# Side-chain changes in a minibinder against BSU40680

The target is the putative acetyltransferase BSU40680 from Bacillota.

Target sequence: MNVKKITSEQDLHTAFEIRKAVFVEEQGCPISDEFDEFDTLHGDCQHILAYHQNVPVGTARVRIVGHTGKLERICILKSYRKFGLGKVIVDALERIVKEQGISAFKLHGQTQAAGFYEKLGYRTASEEFMLDGIPHVLMTKQDDSAL

Starting binder: QLELRLVSEGGRKFLIVIVDGVEVRKEITYNQQYLLEFMFNYLGVARRDENGNPTLTFDANSNPRTENQVRRAIRRLAQ

Computed backbone of the complex, before any changes:
């Protein structure tokens, strides 16, 4: 499978390395802002790894906020962004949320990636705002076909 | 002056914080220690004490931006 839920500390640490490489080293997020209390196996946040040819190259996490699945920390190592794993990651997070009886999703997407999320059924739901010097928008999706 | 240590004692993990000579010891999880050490290593500020424990010291000559990042990491991860 190209994606798995993280259930071991070793796999969680692999996800931390991927996030450091993308968000901190490539994008310039201060490392003190990248990691938080949801970065644990023992809470309500679910973490995943995405693989290309058995190599872990992407990660994301998802938590329930109110009645909405909040997709966070979606990233893929730069050299691996051409293999369609972005959709695979988003679909896996949405599946995790749906398994909990929830069909509403949200994320803070970088503005330049909004087109990617729009093709997956997300819509822009806010004015642009800056996070760590990078423009973002709130994006939301409601899966009405859950009936 | 701020001093910090990440120590392991009998399989338990602790963050030791010393402010102006006053020491506070807080038990932390394996994951909290891992993330704190991970971030301190990235910032390039960690040294090791005589027992090999990661340590950090900040004084009036230290970069205040780096110290603020360390203080922020502690607040977010070790409460």
């Amino acid at each position: 499978m190209n994606v798995k839920k993280i259930t071991s500390e070793q796999d969680l640490h692999t996800a931390f390395e991927i996030r450091k490489a993308v968000f901190v080293e490539e994008q310039g997020c201060p490392i003190s802002d990248e990691f938080d209390e949801f970065d644990t196996l023992h809470g309500d946040c679910q973490h995943i790894l995405a693989y290309h040819q058995n190599v872990p190259v992407g990660t994301a996490r998802v938590r329930i906020v109110g009645h909405t699945g909040k997709l966070e920390r979606i990233c893929i190592l730069k050299s691996y962004r051409k293999f369609g794993l972005g959709k695979v990651i988003v679909d896996a997070l949405e599946r995790i949320v749906k398994e909990q009886g929830i069909s509403a999703f949200k994320l803070h997407g970088q503005t330049q990636a909004a087109g990617f999320y729009e093709k997956l059924g997300y819509r822009t739901a806010s004015e642009e705002f800056m996070l760590d010097g990078i423009p973002h928008v709130l994006m939301t999706k409601q899966d009405d076909s859950a009936l | 002056q701020l001093e910090l240590r990440l120590v392991s004692e009998g399989g338990r993990k602790f963050l030791i914080v010393i402010v102006d000579g006053v020491e506070v010891r807080k038990e932390i999880t394996y994951n909290q220690q891992y993330l704190l050490e991970f971030m301190f290593n990235y910032l390039g500020v960690a040294r090791r004490d005589e027992n090999g424990n990661p340590t950090l010291t900040f004084d009036a000559n230290s970069n205040p931006r780096t110290e603020n990042q360390v203080r922020r990491a502690i607040r977010r991860l070790a409460q």

All structures and effects on binding described here are computed predictions, not laboratory measurements.

## The edge of helix 1

The first variant makes the change Tyr30Ser in the binder's helix 1, and the predicted effect is strongly positive. The tyrosine lies against target His13, whereas serine only grazes target Glu9, and neighbouring binder Asn31 gains a contact with target Thr40. A bulky ring here may keep the helix from settling. This variant becomes the current lead.

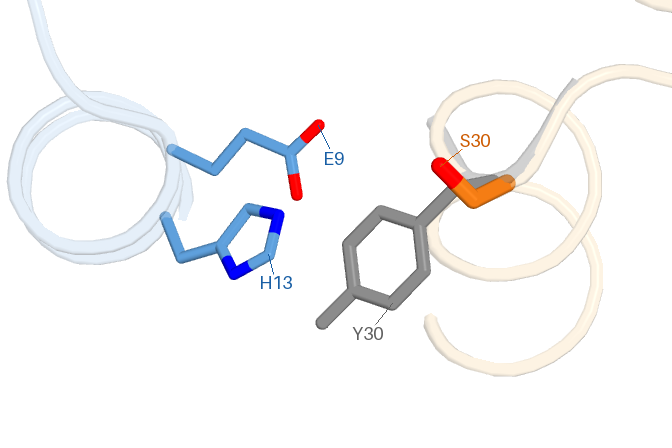
Tyr30Ser, with the old side chain in gray, the new one in orange, and target Glu9 and His13 in blue. The close-ups each come from a single predicted structure, whose polar contacts are dashed; a bond that most other predictions lack is treated as absent in the text.

## Helix 2 and the target around Ser32

Leu77Tyr, in helix 2, has a strongly negative predicted effect. Tyrosine keeps leucine's contact with target Asp36, adds one with Phe35, and hydrogen-bonds to the target backbone at Ile31 and Phe35. Those gains do not explain the result, but binder Asn31 loses target Thr40, so accommodating the ring may shift the binder. Leucine stays.

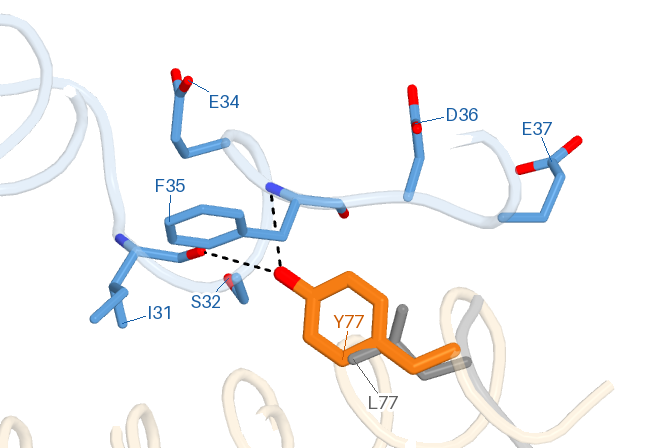
Leu77Tyr beside target Ile31, Phe35 and Asp36.

Pro54Val in strand 5 and Arg72Lys in helix 2 together give a positive predicted effect, and both enter the current lead. Position 54 makes no lasting contact with the target as either residue. Lysine, like arginine, rests against target Ser32 and forms a salt bridge with Asp33, while binder Arg76 loses its hydrogen bond to the target's Phe35 backbone. The contacts leave the gain unexplained, and neither change can be credited alone.

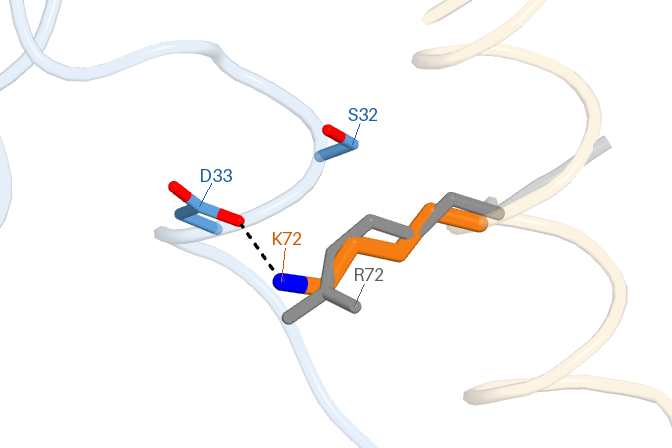
Arg72Lys with target Ser32 and Asp33.

For Gln69Gly, also in helix 2, the predicted effect is negative. In the current lead, glutamine touches target Pro30 and Ser32 and hydrogen-bonds to the Ile31 backbone. Glycine hardly reaches Ser32, and binder Lys72 loses that contact too, although binder Leu77 picks up target Phe35. The missing side chain and glycine's low helix propensity could both contribute, and the change is dropped.

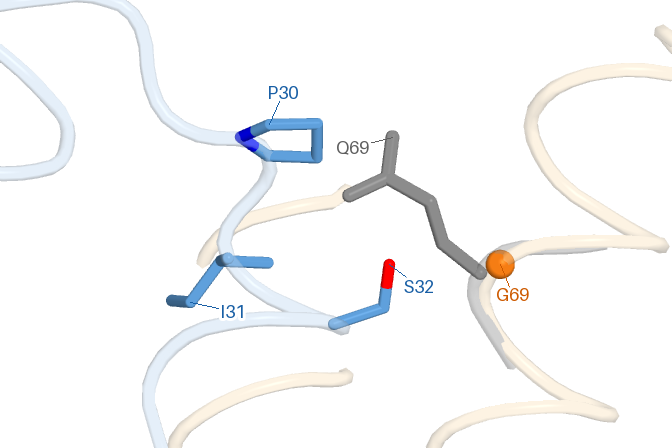
Gln69Gly near target Pro30, Ile31 and Ser32.

## The hydrophobic face of helix 1 and its surroundings

Combining Phe38Lys with Met39Asp in helix 1 produces a strongly negative predicted effect. In the current lead, which stands, Phe38 sits among target Phe16, Glu17, Lys20 and Phe35, and Met39 meets target Ile31 and Phe35. The variant cannot be placed reliably on the target, probably because burying charges against this largely nonpolar patch is costly.

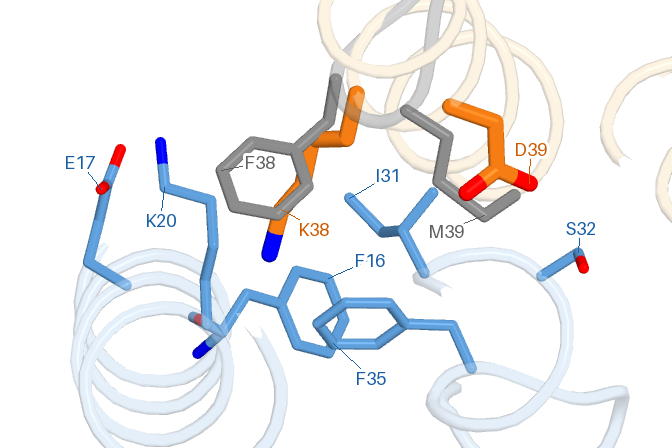
Phe38Lys and Met39Asp overlaid on the earlier design's pose, with target Phe16, Lys20, Ile31 and Phe35.

Next come Asn31Tyr and Tyr42Asn, both in helix 1, and the predicted effect is again strongly negative. Binder Asn31 normally hydrogen-bonds to the backbone of target Asp39 and touches Thr40, while binder Tyr42 covers target Lys20, Val24 and Ile31. No dependable arrangement emerges for the variant, so crowding at 31 and lost packing at 42 are only possibilities. Neither change is kept.

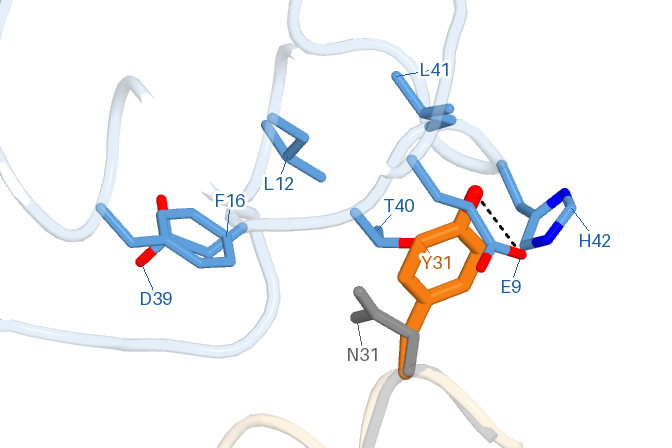
Asn31Tyr among target Glu9, Leu12, Asp39 and Thr40.

With Tyr34Gln in helix 1 and Arg65Trp in helix 2, the predicted effect is negative by a wide margin, and the pair is discarded. Binder Tyr34 lies against target His13 and Phe16, whereas Arg65 has no regular partner on the target. The variant's binding mode is uncertain. Loss of the tyrosine ring is the likelier cause, though this pair cannot establish it.

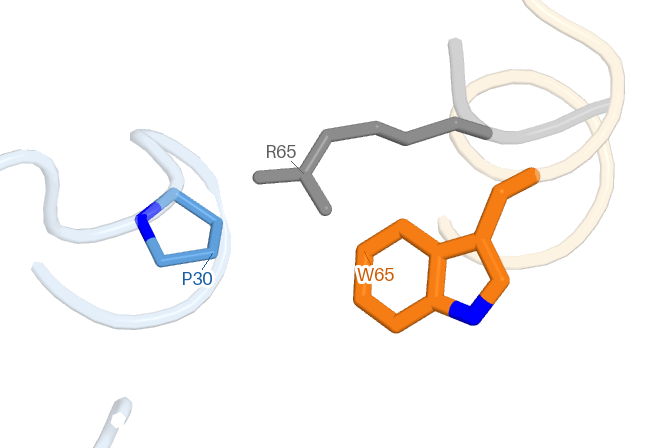
Arg65Trp overlaid on the earlier design's pose, near target Pro30.

Leu43Lys in helix 1, paired with Arg76Asn in helix 2, brings a large negative predicted effect. Lysine gives up leucine's contact with target Ile31. Asn76 retains a hydrogen bond to the target's Ser32 backbone and adds a main-chain bond with Glu37, but lacks arginine's contacts with Asp33 and its salt bridge to Asp36. Binder Asn31 also loses target Thr40. Either change could be responsible, and the current lead is unchanged.

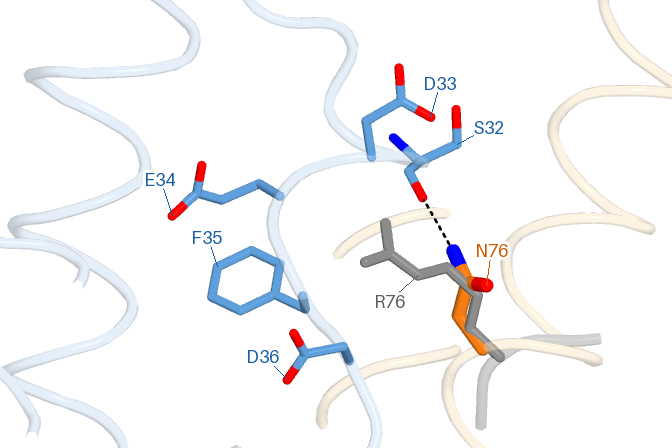
Arg76Asn alongside target Ser32, Asp33, Phe35 and Asp36.

The predicted effect of Phe38Leu with Tyr42Glu, both in helix 1, is negative. Leucine keeps target Lys20 and Phe35 but loses Phe16 and Glu17. Glutamate preserves tyrosine's partners and forms a salt bridge with target Lys20, yet sits near the like charge of target Glu25. New hydrogen bonds from binder Ser30, Asn31 and Tyr34 apparently do not compensate, and binder Met39 loses target Phe35. Both aromatic residues stay.

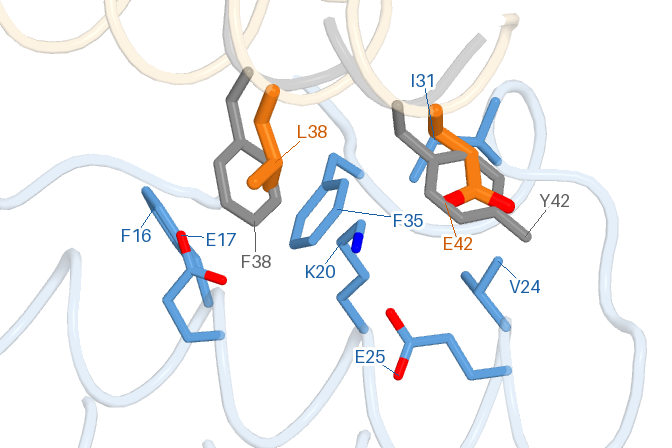
Phe38Leu and Tyr42Glu with target Phe16, Lys20, Glu25 and Phe35.

## The rim near target Pro30, Asp36 and Thr40

Gln69Ile, in helix 2, is negative in its predicted effect and is not retained. Isoleucine only brushes target Ile31 and Ser32, without glutamine's hydrogen bond or its contact with Pro30, though binder Arg76 regains its bond to the target's Phe35 backbone. As with glycine, the result suggests that a long, flexible polar side chain suits this spot.

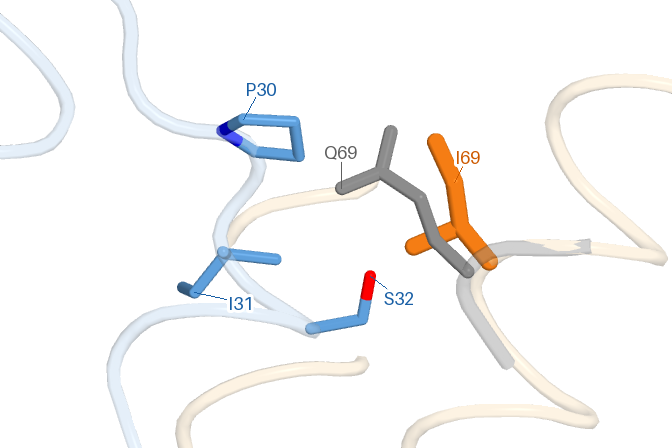
Gln69Ile facing target Pro30, Ile31 and Ser32.

Changing the binder by Val24Arg in strand 3 and Leu77Val in helix 2 yields a positive predicted effect, and both carry forward into the current lead. Binder position 24 has no stable target contact before or after, and Val77 touches target Asp36 as leucine does. Next door, binder Arg76 gains packing against target Asp36 and hydrogen bonds to the backbone of Phe35 and Glu37. A smaller residue at 77 may let arginine settle against this loop, which would fit the tyrosine result, but Val24Arg may contribute too.

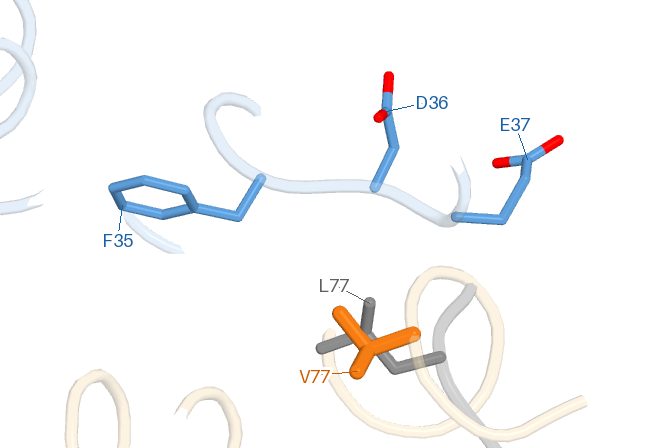
Leu77Val beside target Phe35, Asp36 and Glu37.

Asn31Glu in helix 1 and Gln69Trp in helix 2 have a negative predicted effect, so neither is adopted. Glutamate still touches target Thr40 and trades the Asp39 hydrogen bond for bonds to Thr40 and the Leu41 backbone, but approaches target Glu9, which may repel it. Gln69 by now contacts only target Ser32, and tryptophan merely skims that residue and Pro30.

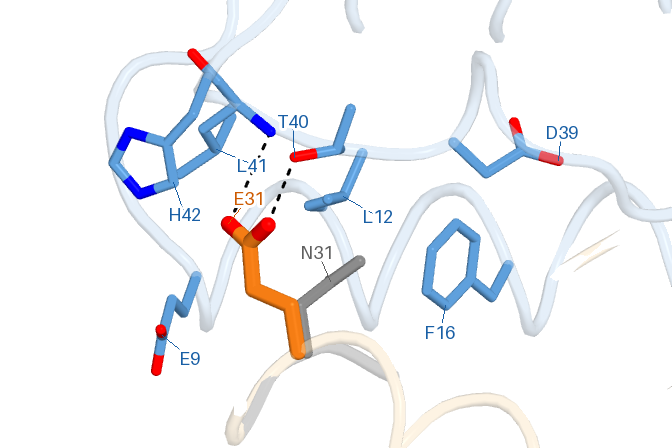
Asn31Glu with target Glu9, Asp39, Thr40 and Leu41.

## From target His13 across the two helices

On its own, Tyr34Thr in helix 1 has a strongly negative predicted effect. Threonine loses target Phe16 and scarcely reaches His13, which binder Phe38 now contacts. This isolates position 34 and suggests that a short, branched side chain cannot replace the ring's broad surface. Tyrosine remains.

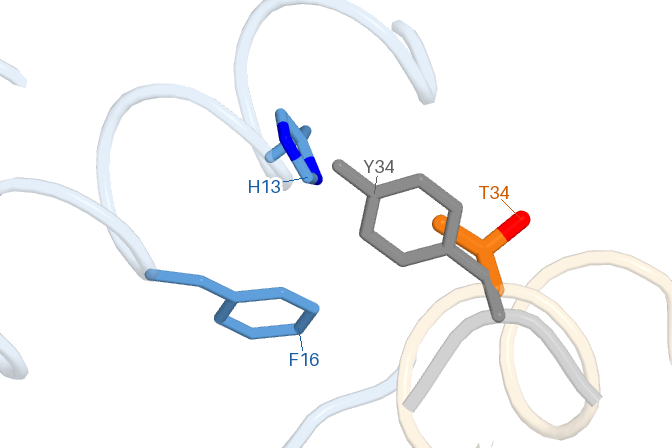
Tyr34Thr opposite target His13 and Phe16.

When Ser30Phe in helix 1 accompanies Gln69Asn in helix 2, the predicted effect is strongly negative, and both are set aside. Phenylalanine exchanges serine's glancing contact with target Glu9 for one with His13, while the shortened amide at 69 has little hold on target Ser32. Binder Asn31, Phe38 and Val77 lose target Thr40, Phe16 and Asp36, respectively. This echoes the starting tyrosine at 30, although the two changes cannot be separated.

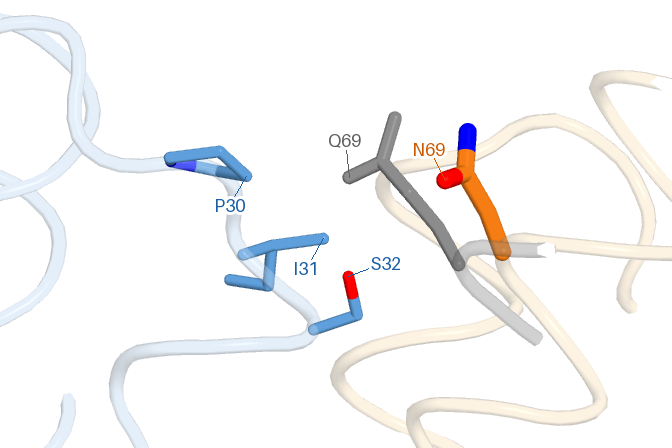
Gln69Asn next to target Pro30, Ile31 and Ser32.

Leu35Asp plus Tyr42Arg, both in helix 1, gives a large negative predicted effect. In the current lead, which is retained, Leu35 nestles against target Phe16 and Phe35, and Tyr42 spans target Lys20, Val24 and Ile31. The variant finds no convincing placement, plausibly because charged groups suit these nonpolar contacts poorly.

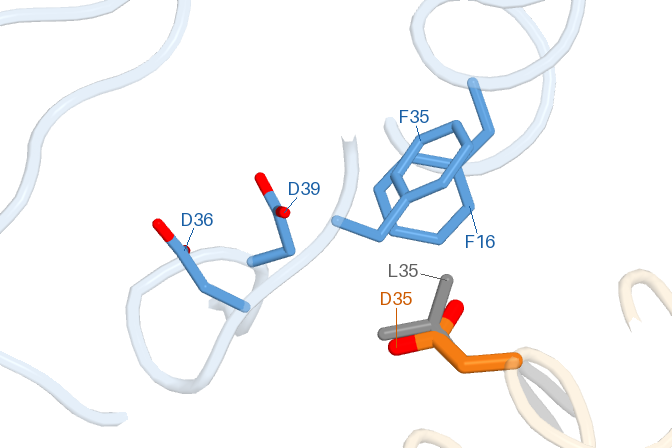
Leu35Asp overlaid on the earlier design's pose, with target Phe16, Phe35, Asp36 and Asp39.

For Val22Glu in strand 3 with Tyr42Lys in helix 1, the predicted effect is strongly negative, and neither is carried forward. Binder Val22 has no consistent target contact, and the variant's complex is too uncertain to interpret. Replacing the ring with a positive charge near target Lys20 is a plausible cause, though Val22Glu might also disturb the binder's fold.

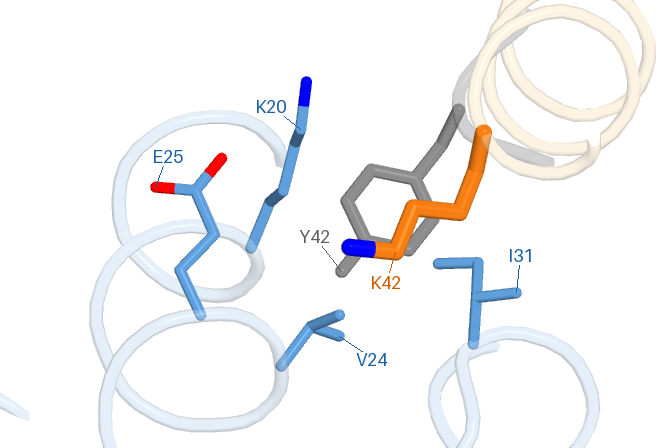
Tyr42Lys with target Lys20, Val24, Glu25 and Ile31.

Tyr42Asp in helix 1 and Arg76Trp in helix 2 combine for a strongly negative predicted effect, leaving the current lead in place. Aspartate forms a salt bridge with target Lys20 but no longer reaches target Val24. Tryptophan leans on target Asp36 and Glu37 without arginine's salt bridge or hydrogen bonds. Binder Asn31 and Val77 also lose target Thr40 and Asp36, so the disruption appears to spread along both helices.

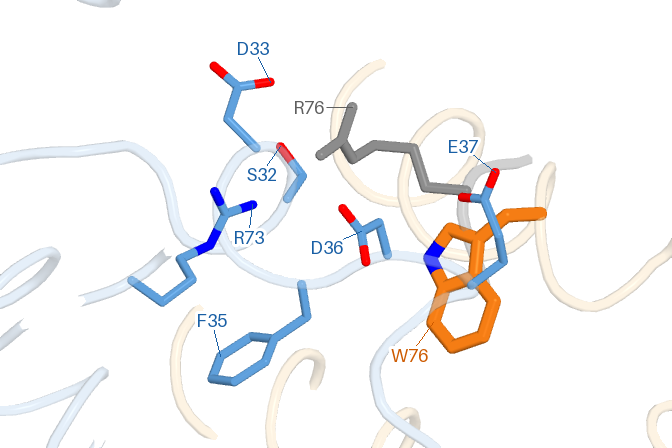
Arg76Trp among target Ser32, Asp33, Asp36 and Glu37.

## The whole interface

The best design overall carries Val24Arg, Tyr30Ser, Pro54Val, Arg72Lys and Leu77Val. Their combined predicted effect relative to the start is strongly positive, and the interface is modelled with confidence.

Final binder: QLELRLVSEGGRKFLIVIVDGVERRKEITSNQQYLLEFMFNYLGVARRDENGNVTLTFDANSNPRTENQVRKAIRRVAQ

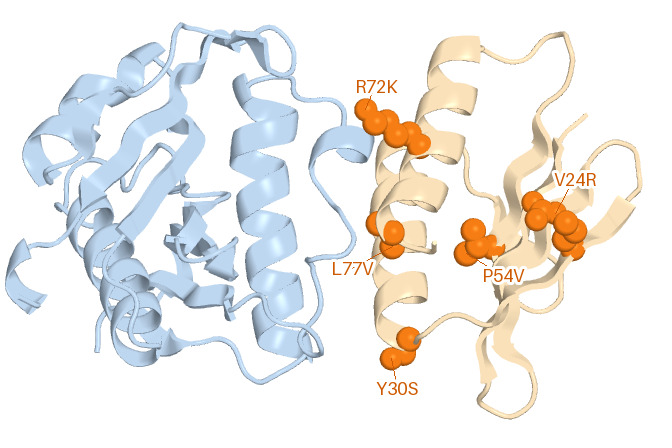
The final complex, with the target in pale blue, the binder in pale orange, and side chains that differ from the start as orange spheres.

The predictions favor an aromatic and aliphatic face on helix 1, where binder Tyr34, Leu35, Phe38, Met39, Tyr42 and Leu43 cover the target patch around Phe16, Val24, Ile31 and Phe35. Of these, only Tyr34 is tested alone. On helix 2 they favor polar side chains: Gln69 beside target Ser32, a positive charge at 72 for target Asp33, and Arg76 to engage target Asp36 and the nearby backbone.

At the binder's margins, the preferred residues are compact: serine at 30, asparagine at 31 and valine at 77. The predictions argue against rings at 30 or 77, shortening Tyr34, replacing Gln69 or Arg76, and putting charges on the hydrophobic face, even where a salt bridge with target Lys20 is available.